Mutating a helical minibinder against an actinomycete DNA-binding protein

The target, a DNA-binding protein from Actinomycetes or possibly one domain of it, has this sequence: MTEDRAAVPPSDLTPRIGKVATRELAHHGYTRYEDLTRATAKELLAIHGVGPTSIRILGEELAERGSGFREG

The starting binder, 92 residues long, is: SLEREIRRLEDYQTDLREFIELLRELRRLRRRVRREARRNAPRASPALRRRFRRALREIRQMIVDARGQIAELRREIRRQRRIVREARRRQQ

Structure prediction before any mutation:
């Protein structure tokens, strides 16, 4: 049982964004796709470890679910 | 702290290695799917052709995404190495 590496909060977000983005989003309260609808893409992009490719991937996942990031 | 900055660098490096391996796996998968599509082409129904095209499009997008992640991580690693070097100097 390792607390540092296993300290990533549970997340429903796709593993395609990588472990750093997953952890940083979770620490900012974003672990489910509905959480993302409350933030703009710009706000999420400002989070350390969250890059443009991850935002594009998350946007695609949201669109498949009939939703999207919050409009600015 | 220096220890935090080293941990960040290691986390980026771990992600980079994993995306590089994913890219290799996706390229191998693409080759297998292309071979299967060619083997079936003379007798493929329209539905089967659509399935092959869809699979190849999905694999292509995954490759593009993995390459984007790799490029972004390489930039972050270069930046983070400078941060670690500066933090080491401050401790001296």

The binder's two helices meet two patches on the target. The first helix lies along target Gly18, Lys19 and Val20, reaching Arg23 and the loop residue His48. The second faces target Arg16 and the helical stretch from Pro52 to Ile57. All structures and binding effects here are computed, and none has been tested experimentally.

Every mutation is in the binder, and each design is built from and compared with the best so far, called the parent.

1. The first design carries p.Gln61Arg. Binder Gln61, on the second helix, only grazes target Arg56 and Glu60. The predicted effect on binding is favorable, and this design becomes the parent. Arg61 forms a salt bridge with target Glu60, which probably outweighs the cost of lying near the positive target Arg16.

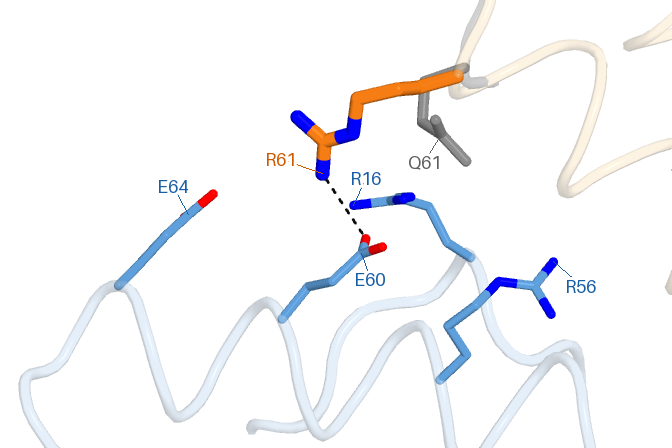
The p.Gln61Arg site, with the old side chain in gray, the new one in orange, and target Arg16, Arg56, Glu60 and Glu64 in blue. These views use one predicted model apiece and draw its polar contacts as dashes; the text counts only contacts that most of the models share.

2. Next come p.Ala41Gly, at a position with no lasting target contact, and p.Arg61Glu, which replaces the partner of target Glu60. The model estimates diminished binding, so the parent stays. Neither new residue holds a contact. Losing the salt bridge is a plausible cause, although glycine may also loosen the first helix.

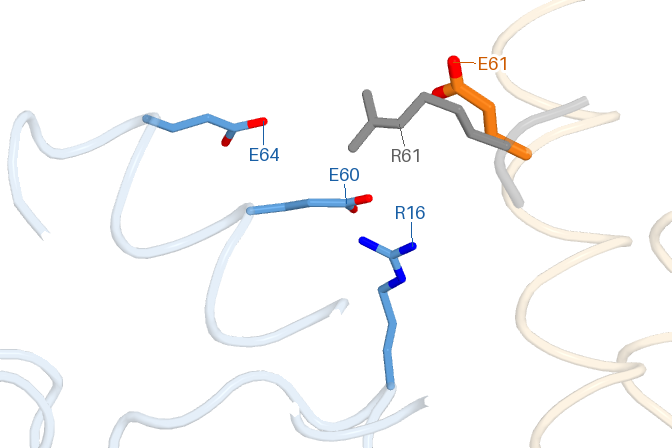
The p.Arg61Glu site with target Arg16, Glu60 and Glu64.

3. This design combines p.Asp15Glu, p.Glu18Asp and p.Glu72Asp. Binder Asp15 rests on target Gly18 and Lys19 and hydrogen-bonds to the backbone of Lys19 and Val20. Binder Glu18 has no steady partner, while Glu72 lies against target Pro52 and Thr53, hydrogen-bonding to the latter's backbone and side chain.

The binder ends up with better predicted binding, and all three mutations are carried forward. Glu15 and Asp72 preserve the hydrogen bonds, and Asp18 stays free. Binder Tyr12 and Gly68 gain bonds to target Gly49 and Thr53, respectively. The altered side-chain lengths may seat the helices better, but no single mutation can be credited.

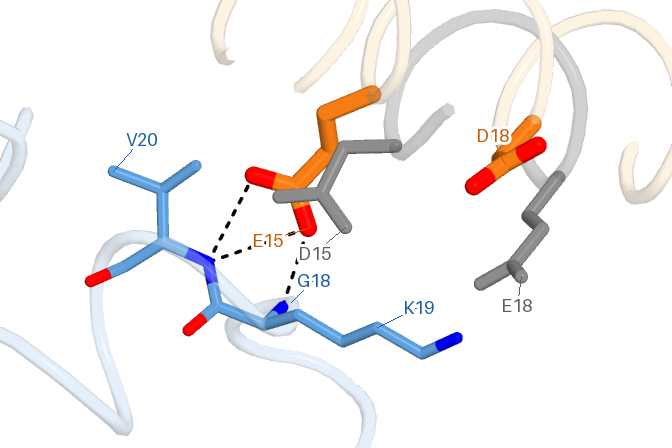
The p.Asp15Glu and p.Glu18Asp sites with target Gly18, Lys19 and Val20.

4. Here p.Tyr12Gly, p.Phe19His and p.Asp72Thr arrive together. Binder Tyr12 packs against and hydrogen-bonds to target His48 and Gly49, Phe19 covers target Gly18, and Asp72 bonds to target Thr53. Modeled engagement wanes sharply, with no reliable placement of the binder, and the parent stands. Removing a ring and a carboxylate from separate patches may be too much, but the shares of blame are unknown.

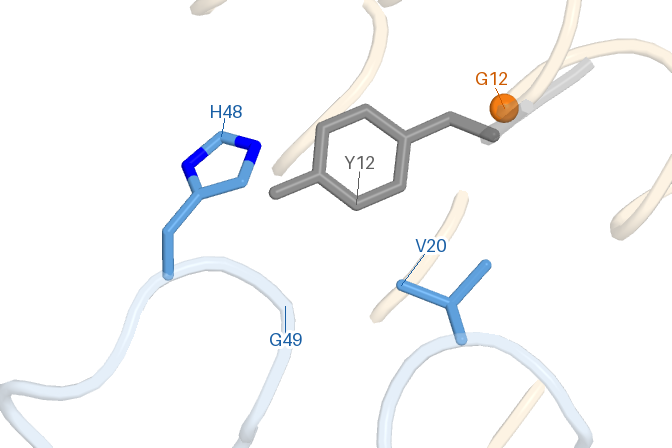
The p.Tyr12Gly variant overlaid on the parent's pose, with target Val20, His48 and Gly49.

5. The mutations are p.Phe19Glu and p.Arg79Lys. Binder Phe19 lies on target Gly18, whereas Arg79 has no regular partner. The computed effect is detrimental, and neither is kept. Neither replacement holds on to the target, and binder Glu15 loses its bond to the target Val20 backbone. Lost ring packing is the likelier cause.

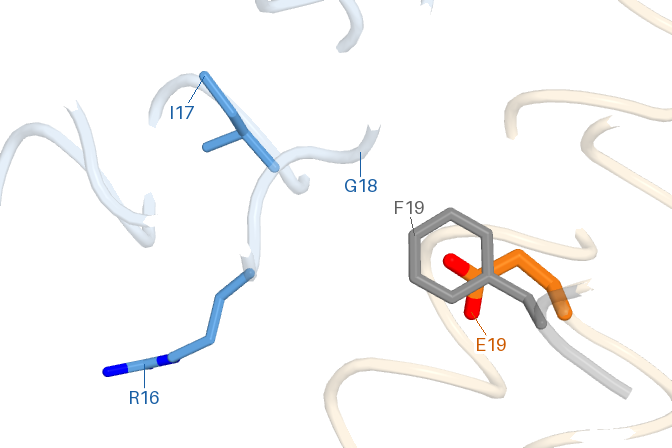
The p.Phe19Glu site with target Arg16, Ile17 and Gly18.

6. This design carries only p.Gln69Asn. Binder Gln69 hydrogen-bonds to target Ser54 and the backbone of Arg16 and Ile17, and packs against Thr53. The model estimates greatly diminished binding and finds no dependable pose, so Gln69 stays. Asparagine has the same amide on a shorter arm, which may not span these partners in this parent.

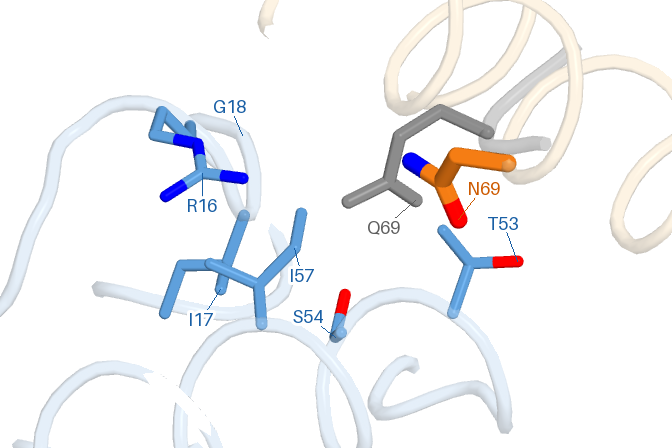
The p.Gln69Asn site with target Arg16, Ile17, Thr53 and Ser54.

7. Now p.Arg79Lys appears alone, at a position making no steady contact. The binder is expected to bind about as well as before, and the parent is retained. Lys79 also stays clear of the target and preserves the charge, which probably explains the indifference.

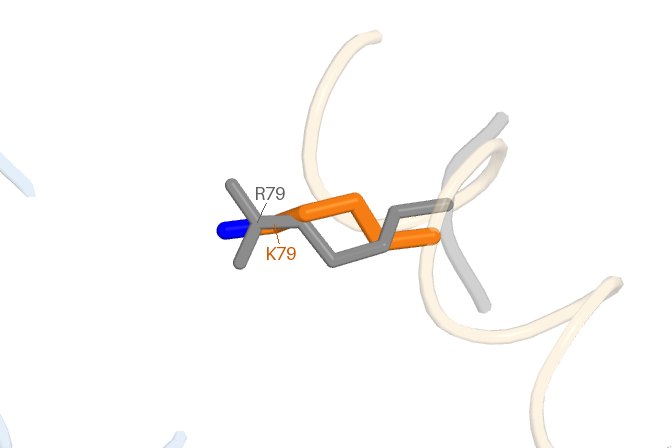
The p.Arg79Lys site, with no target residue near enough to draw.

8. The single mutation p.Phe19Glu replaces the ring lying over target Gly18. Predicted engagement wanes, and Phe19 is retained. Glu19 finds no partner, so this mutation is enough to account for design 5. Glycine leaves the target backbone exposed, offering a surface that probably suits a flat ring better than a carboxylate.

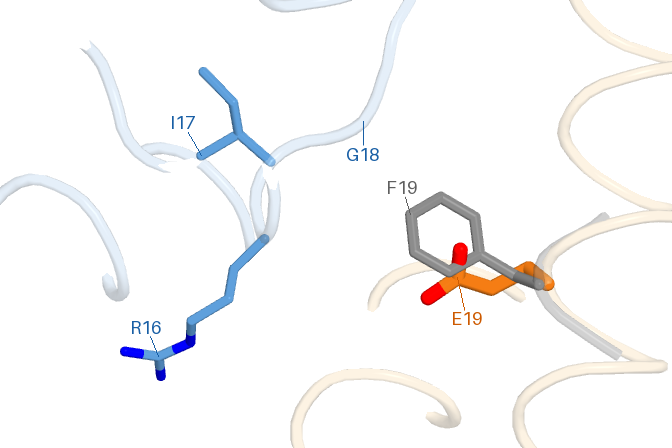
The p.Phe19Glu site beside target Arg16, Ile17 and Gly18.

9. This design pairs p.Arg30Gln with p.Leu73Asp, neither at a position in steady contact. The predicted effect is neutral, and the parent stays. Both new side chains remain unengaged. Binder Tyr12 loses its hydrogen bond to target His48, suggesting that this bond is dispensable.

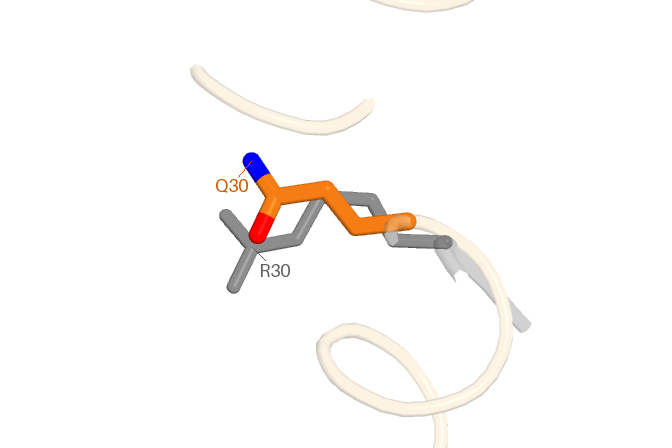
The p.Arg30Gln site, with no target residue within drawing range.

10. Here p.Gln69Asn joins p.Glu36Leu and p.Arg79Lys. Of the old residues, only Gln69 engages the target, at Arg16, Ile17, Thr53 and Ser54. The model estimates much weaker binding, and the design is dropped. No trustworthy pose emerges, as in design 6, so shortening residue 69 is probably sufficient explanation.

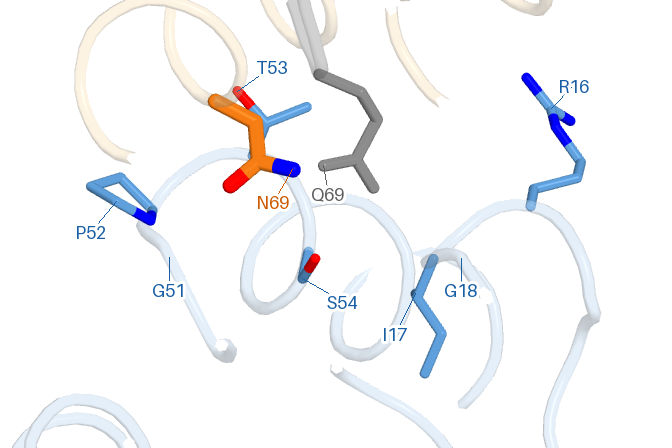
The p.Gln69Asn site with target Arg16, Ile17, Pro52, Thr53 and Ser54.

11. The mutations are p.Asp65Glu and p.Gln69Asp. Binder Asp65 forms salt bridges with target Arg16 and Arg56 and rests on Ile57, near Glu60; Gln69 has the partners just described. Predicted binding ends up far worse, with no settled pose, and the parent remains. Aspartate cannot donate hydrogen bonds as an amide does, and the longer Glu65 may fit poorly, but these possibilities are not separated.

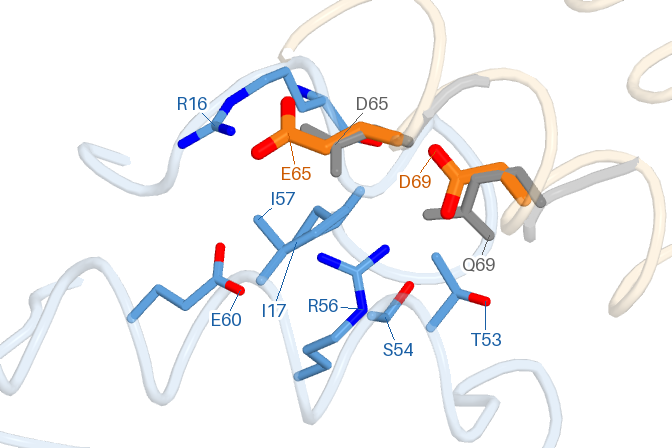
The p.Asp65Glu and p.Gln69Asp variant overlaid on the parent's pose, with target Arg16, Ser54, Arg56 and Glu60.

12. This design combines p.Tyr12Leu, p.Gln69Asn and p.Arg79Lys. Binder Tyr12 holds target His48 and Gly49, Gln69 links target Arg16 and Ile17 to Ser54, and Arg79 is free. Computed engagement falls steeply, and nothing is kept. The binder adopts a different pose, with Leu12 brushing target Gly18, Asn69 bonding to the target Gly49 backbone and Lys79 unengaged. Disturbing both patches probably undoes the original alignment.

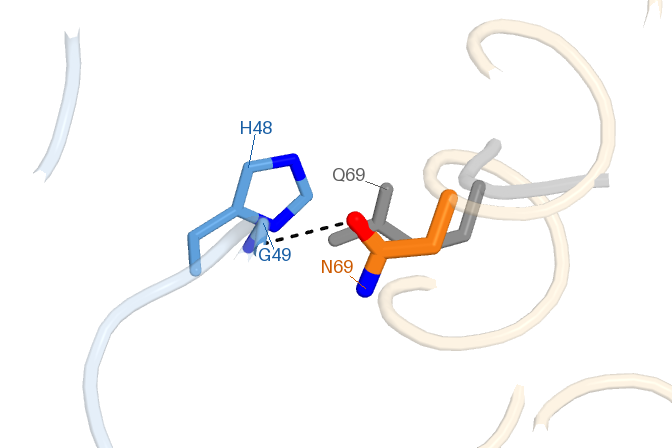
The p.Gln69Asn site with target His48 and Gly49, the parent overlaid on the variant's pose.

13. Now p.Gln69Asn is paired with p.Glu76Ala. Binder Gln69 has the same partners as before, and Glu76 has no steady one. The predicted effect is favorable, and this design becomes the parent. Asn69 keeps only the bond to the target Arg16 backbone, while Ala76 grazes target His48. Binder Arg8 and Tyr12 trade their hydrogen bonds to target His48 for a salt bridge and a hydrogen bond, respectively, with target Glu24.

Only p.Glu76Ala distinguishes this from design 6, so it rescues Asn69, perhaps by making room for the helices to resettle. Its effect alongside Gln69 is untested.

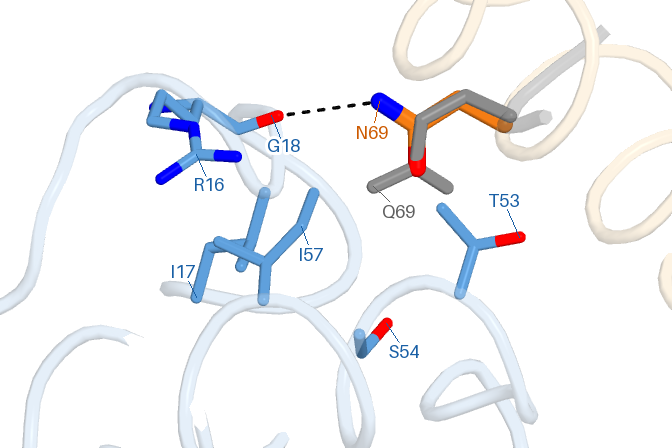
The p.Gln69Asn site among target Arg16, Ile17, Gly18, Thr53 and Ser54.

14. Next are p.Arg4Ala and p.Glu15Met. Binder Arg4 has no regular contact, while Glu15 lies along target Gly18 to Val20 and bonds to the Lys19 and Val20 backbone. The model estimates greatly diminished binding, and the parent stays. Met15 keeps only packing on target Val20, the pose shifts, and the links to target Glu24 disappear. Methionine's lack of a good hydrogen-bond acceptor is the likely problem.

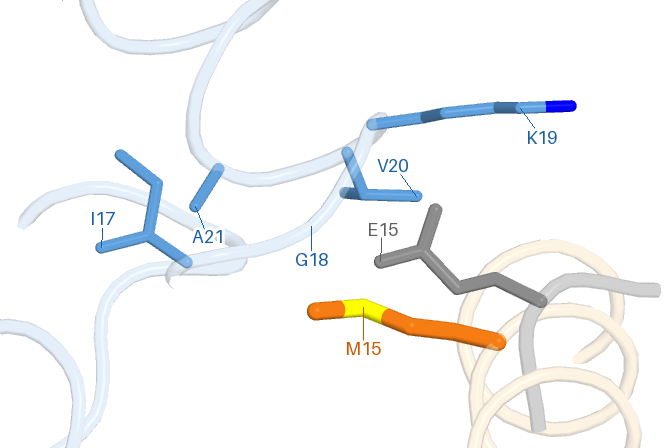
The p.Glu15Met site with target Gly18, Lys19 and Val20.

15. This design carries p.Tyr12Leu, p.Glu15Pro and p.Arg79Lys. Binder Tyr12 now packs on target Val20 and His48 and bonds to Glu24, Glu15 grips the target backbone, and Arg79 leans on target His48. The binder is predicted to bind worse and is set aside. Leu12 preserves the packing without the bond, Pro15 touches only target Val20, and Lys79 disengages. Lost polar contacts probably matter, though they do not explain why the drop is milder than in design 14.

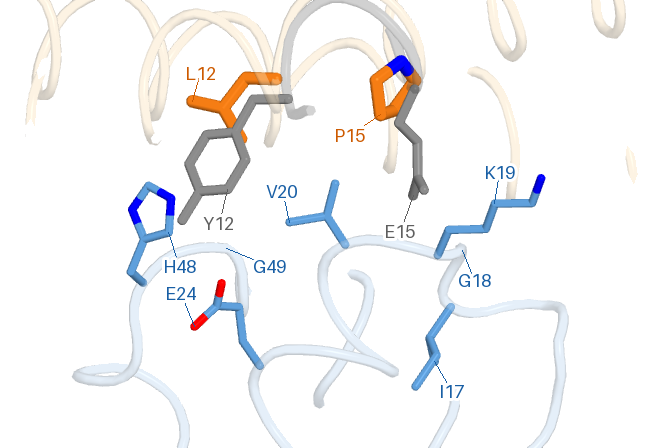
The p.Tyr12Leu and p.Glu15Pro sites with target Lys19, Val20, Glu24 and His48.

16. Here p.Arg7Gln, at a position without steady contact, accompanies p.Glu15Asn, which replaces the residue bonded to target Lys19 and Val20. Modeled engagement wanes markedly, and the parent holds. Asn15 merely packs on target Val20, and the links to target Glu24 vanish. Since the similarly sized Asp15 made the backbone bonds, charge probably matters more than length.

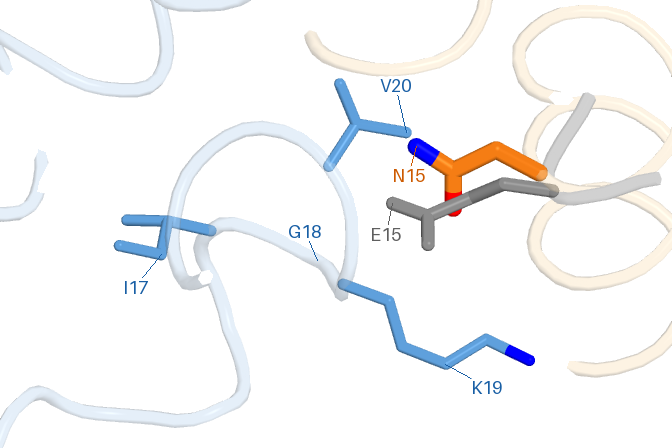
The p.Glu15Asn site with target Gly18, Lys19 and Val20.

17. The lone mutation p.Asp65Gln replaces the acid that bridges target Arg16 and Arg56 and rests on Ile57. The computed effect is strongly detrimental, so Asp65 stays. Gln65 still packs on target Ile57 and hydrogen-bonds to Arg16, but both salt bridges are gone. A neutral amide appears to be a poor substitute between positive charges.

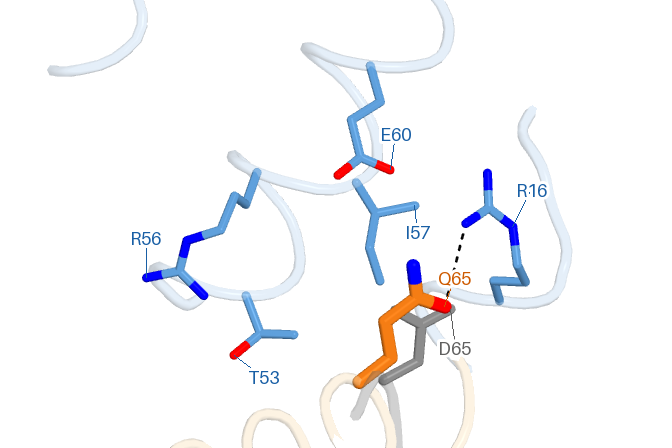
The p.Asp65Gln site with target Arg16, Arg56 and Ile57.

18. This design combines p.Glu15Ile, p.Arg61Leu and p.Ala76Gly. Binder Glu15 bonds to the target backbone, Arg61 now packs against target Arg16, and Ala76 skims target His48. The model estimates much poorer binding, with no credible pose, and all three are discarded. Losing the carboxylate at 15 fits earlier results, though the other mutations may contribute.

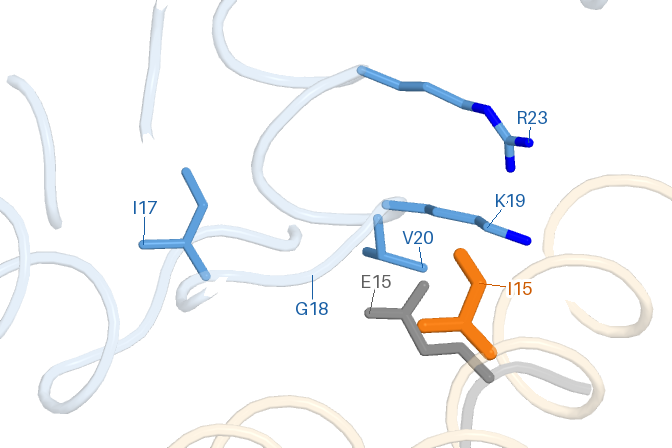
The p.Glu15Ile variant overlaid on the parent's pose, with target Gly18, Lys19, Val20 and Arg23.

19. The mutation p.Glu15Lys reverses the charge that meets the backbone of target Lys19 and Val20. Predicted binding ends up far worse, the binder cannot be placed with confidence, and Glu15 is kept. Lysine cannot accept bonds from backbone NH groups, and nearby target Lys19 and Arg23 probably repel it.

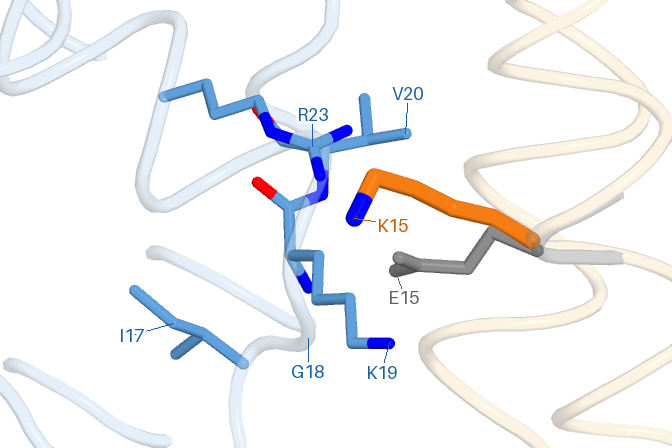
The p.Glu15Lys variant overlaid on the parent's pose, with target Lys19, Val20 and Arg23.

The best overall is design 13, which carries p.Asp15Glu, p.Glu18Asp, p.Gln61Arg, p.Gln69Asn, p.Glu72Asp and p.Glu76Ala. It has a confidently modeled interface and is predicted to bind far better than the starting binder.

Its sequence is: SLEREIRRLEDYQTELRDFIELLRELRRLRRRVRREARRNAPRASPALRRRFRRALREIRRMIVDARGNIADLRRAIRRQRRIVREARRRQQ

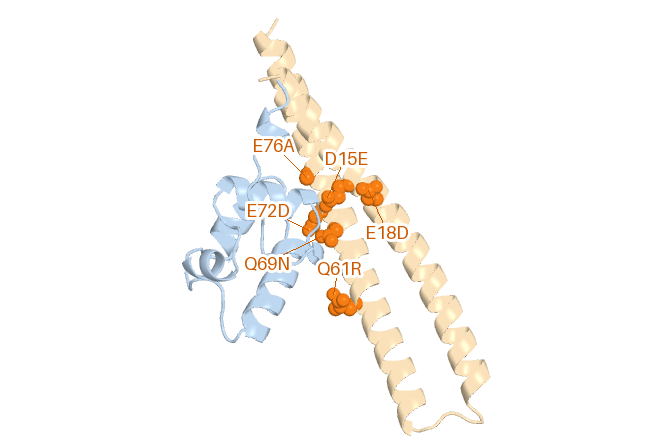
The final complex, with the target in pale blue, the binder in pale orange and side chains that differ from the start as orange spheres.

The predictions favor a binder that presents acids to the target's exposed backbone and arginines. Binder position 15 needs a carboxylate, glutamate in the best design, against target Lys19 and Val20; every design with a neutral or positive residue there fares worse. Position 65 favors aspartate between target Arg16 and Arg56. Asp72 caps the backbone at target Thr53, although its contribution is never isolated.

Around these acids, the models favor Phe19 over target Gly18, Tyr12 against target Val20 and His48, and arginine at 61. Binder Arg8 and Tyr12 also reach target Glu24. Position 69 favors an amide facing the target Arg16 backbone: glutamine when Glu76 is present, or asparagine together with Ala76. The changes to avoid, on these predictions, are removing the charge at 15 or 65, placing an acid at 19, and shortening residue 69 on its own.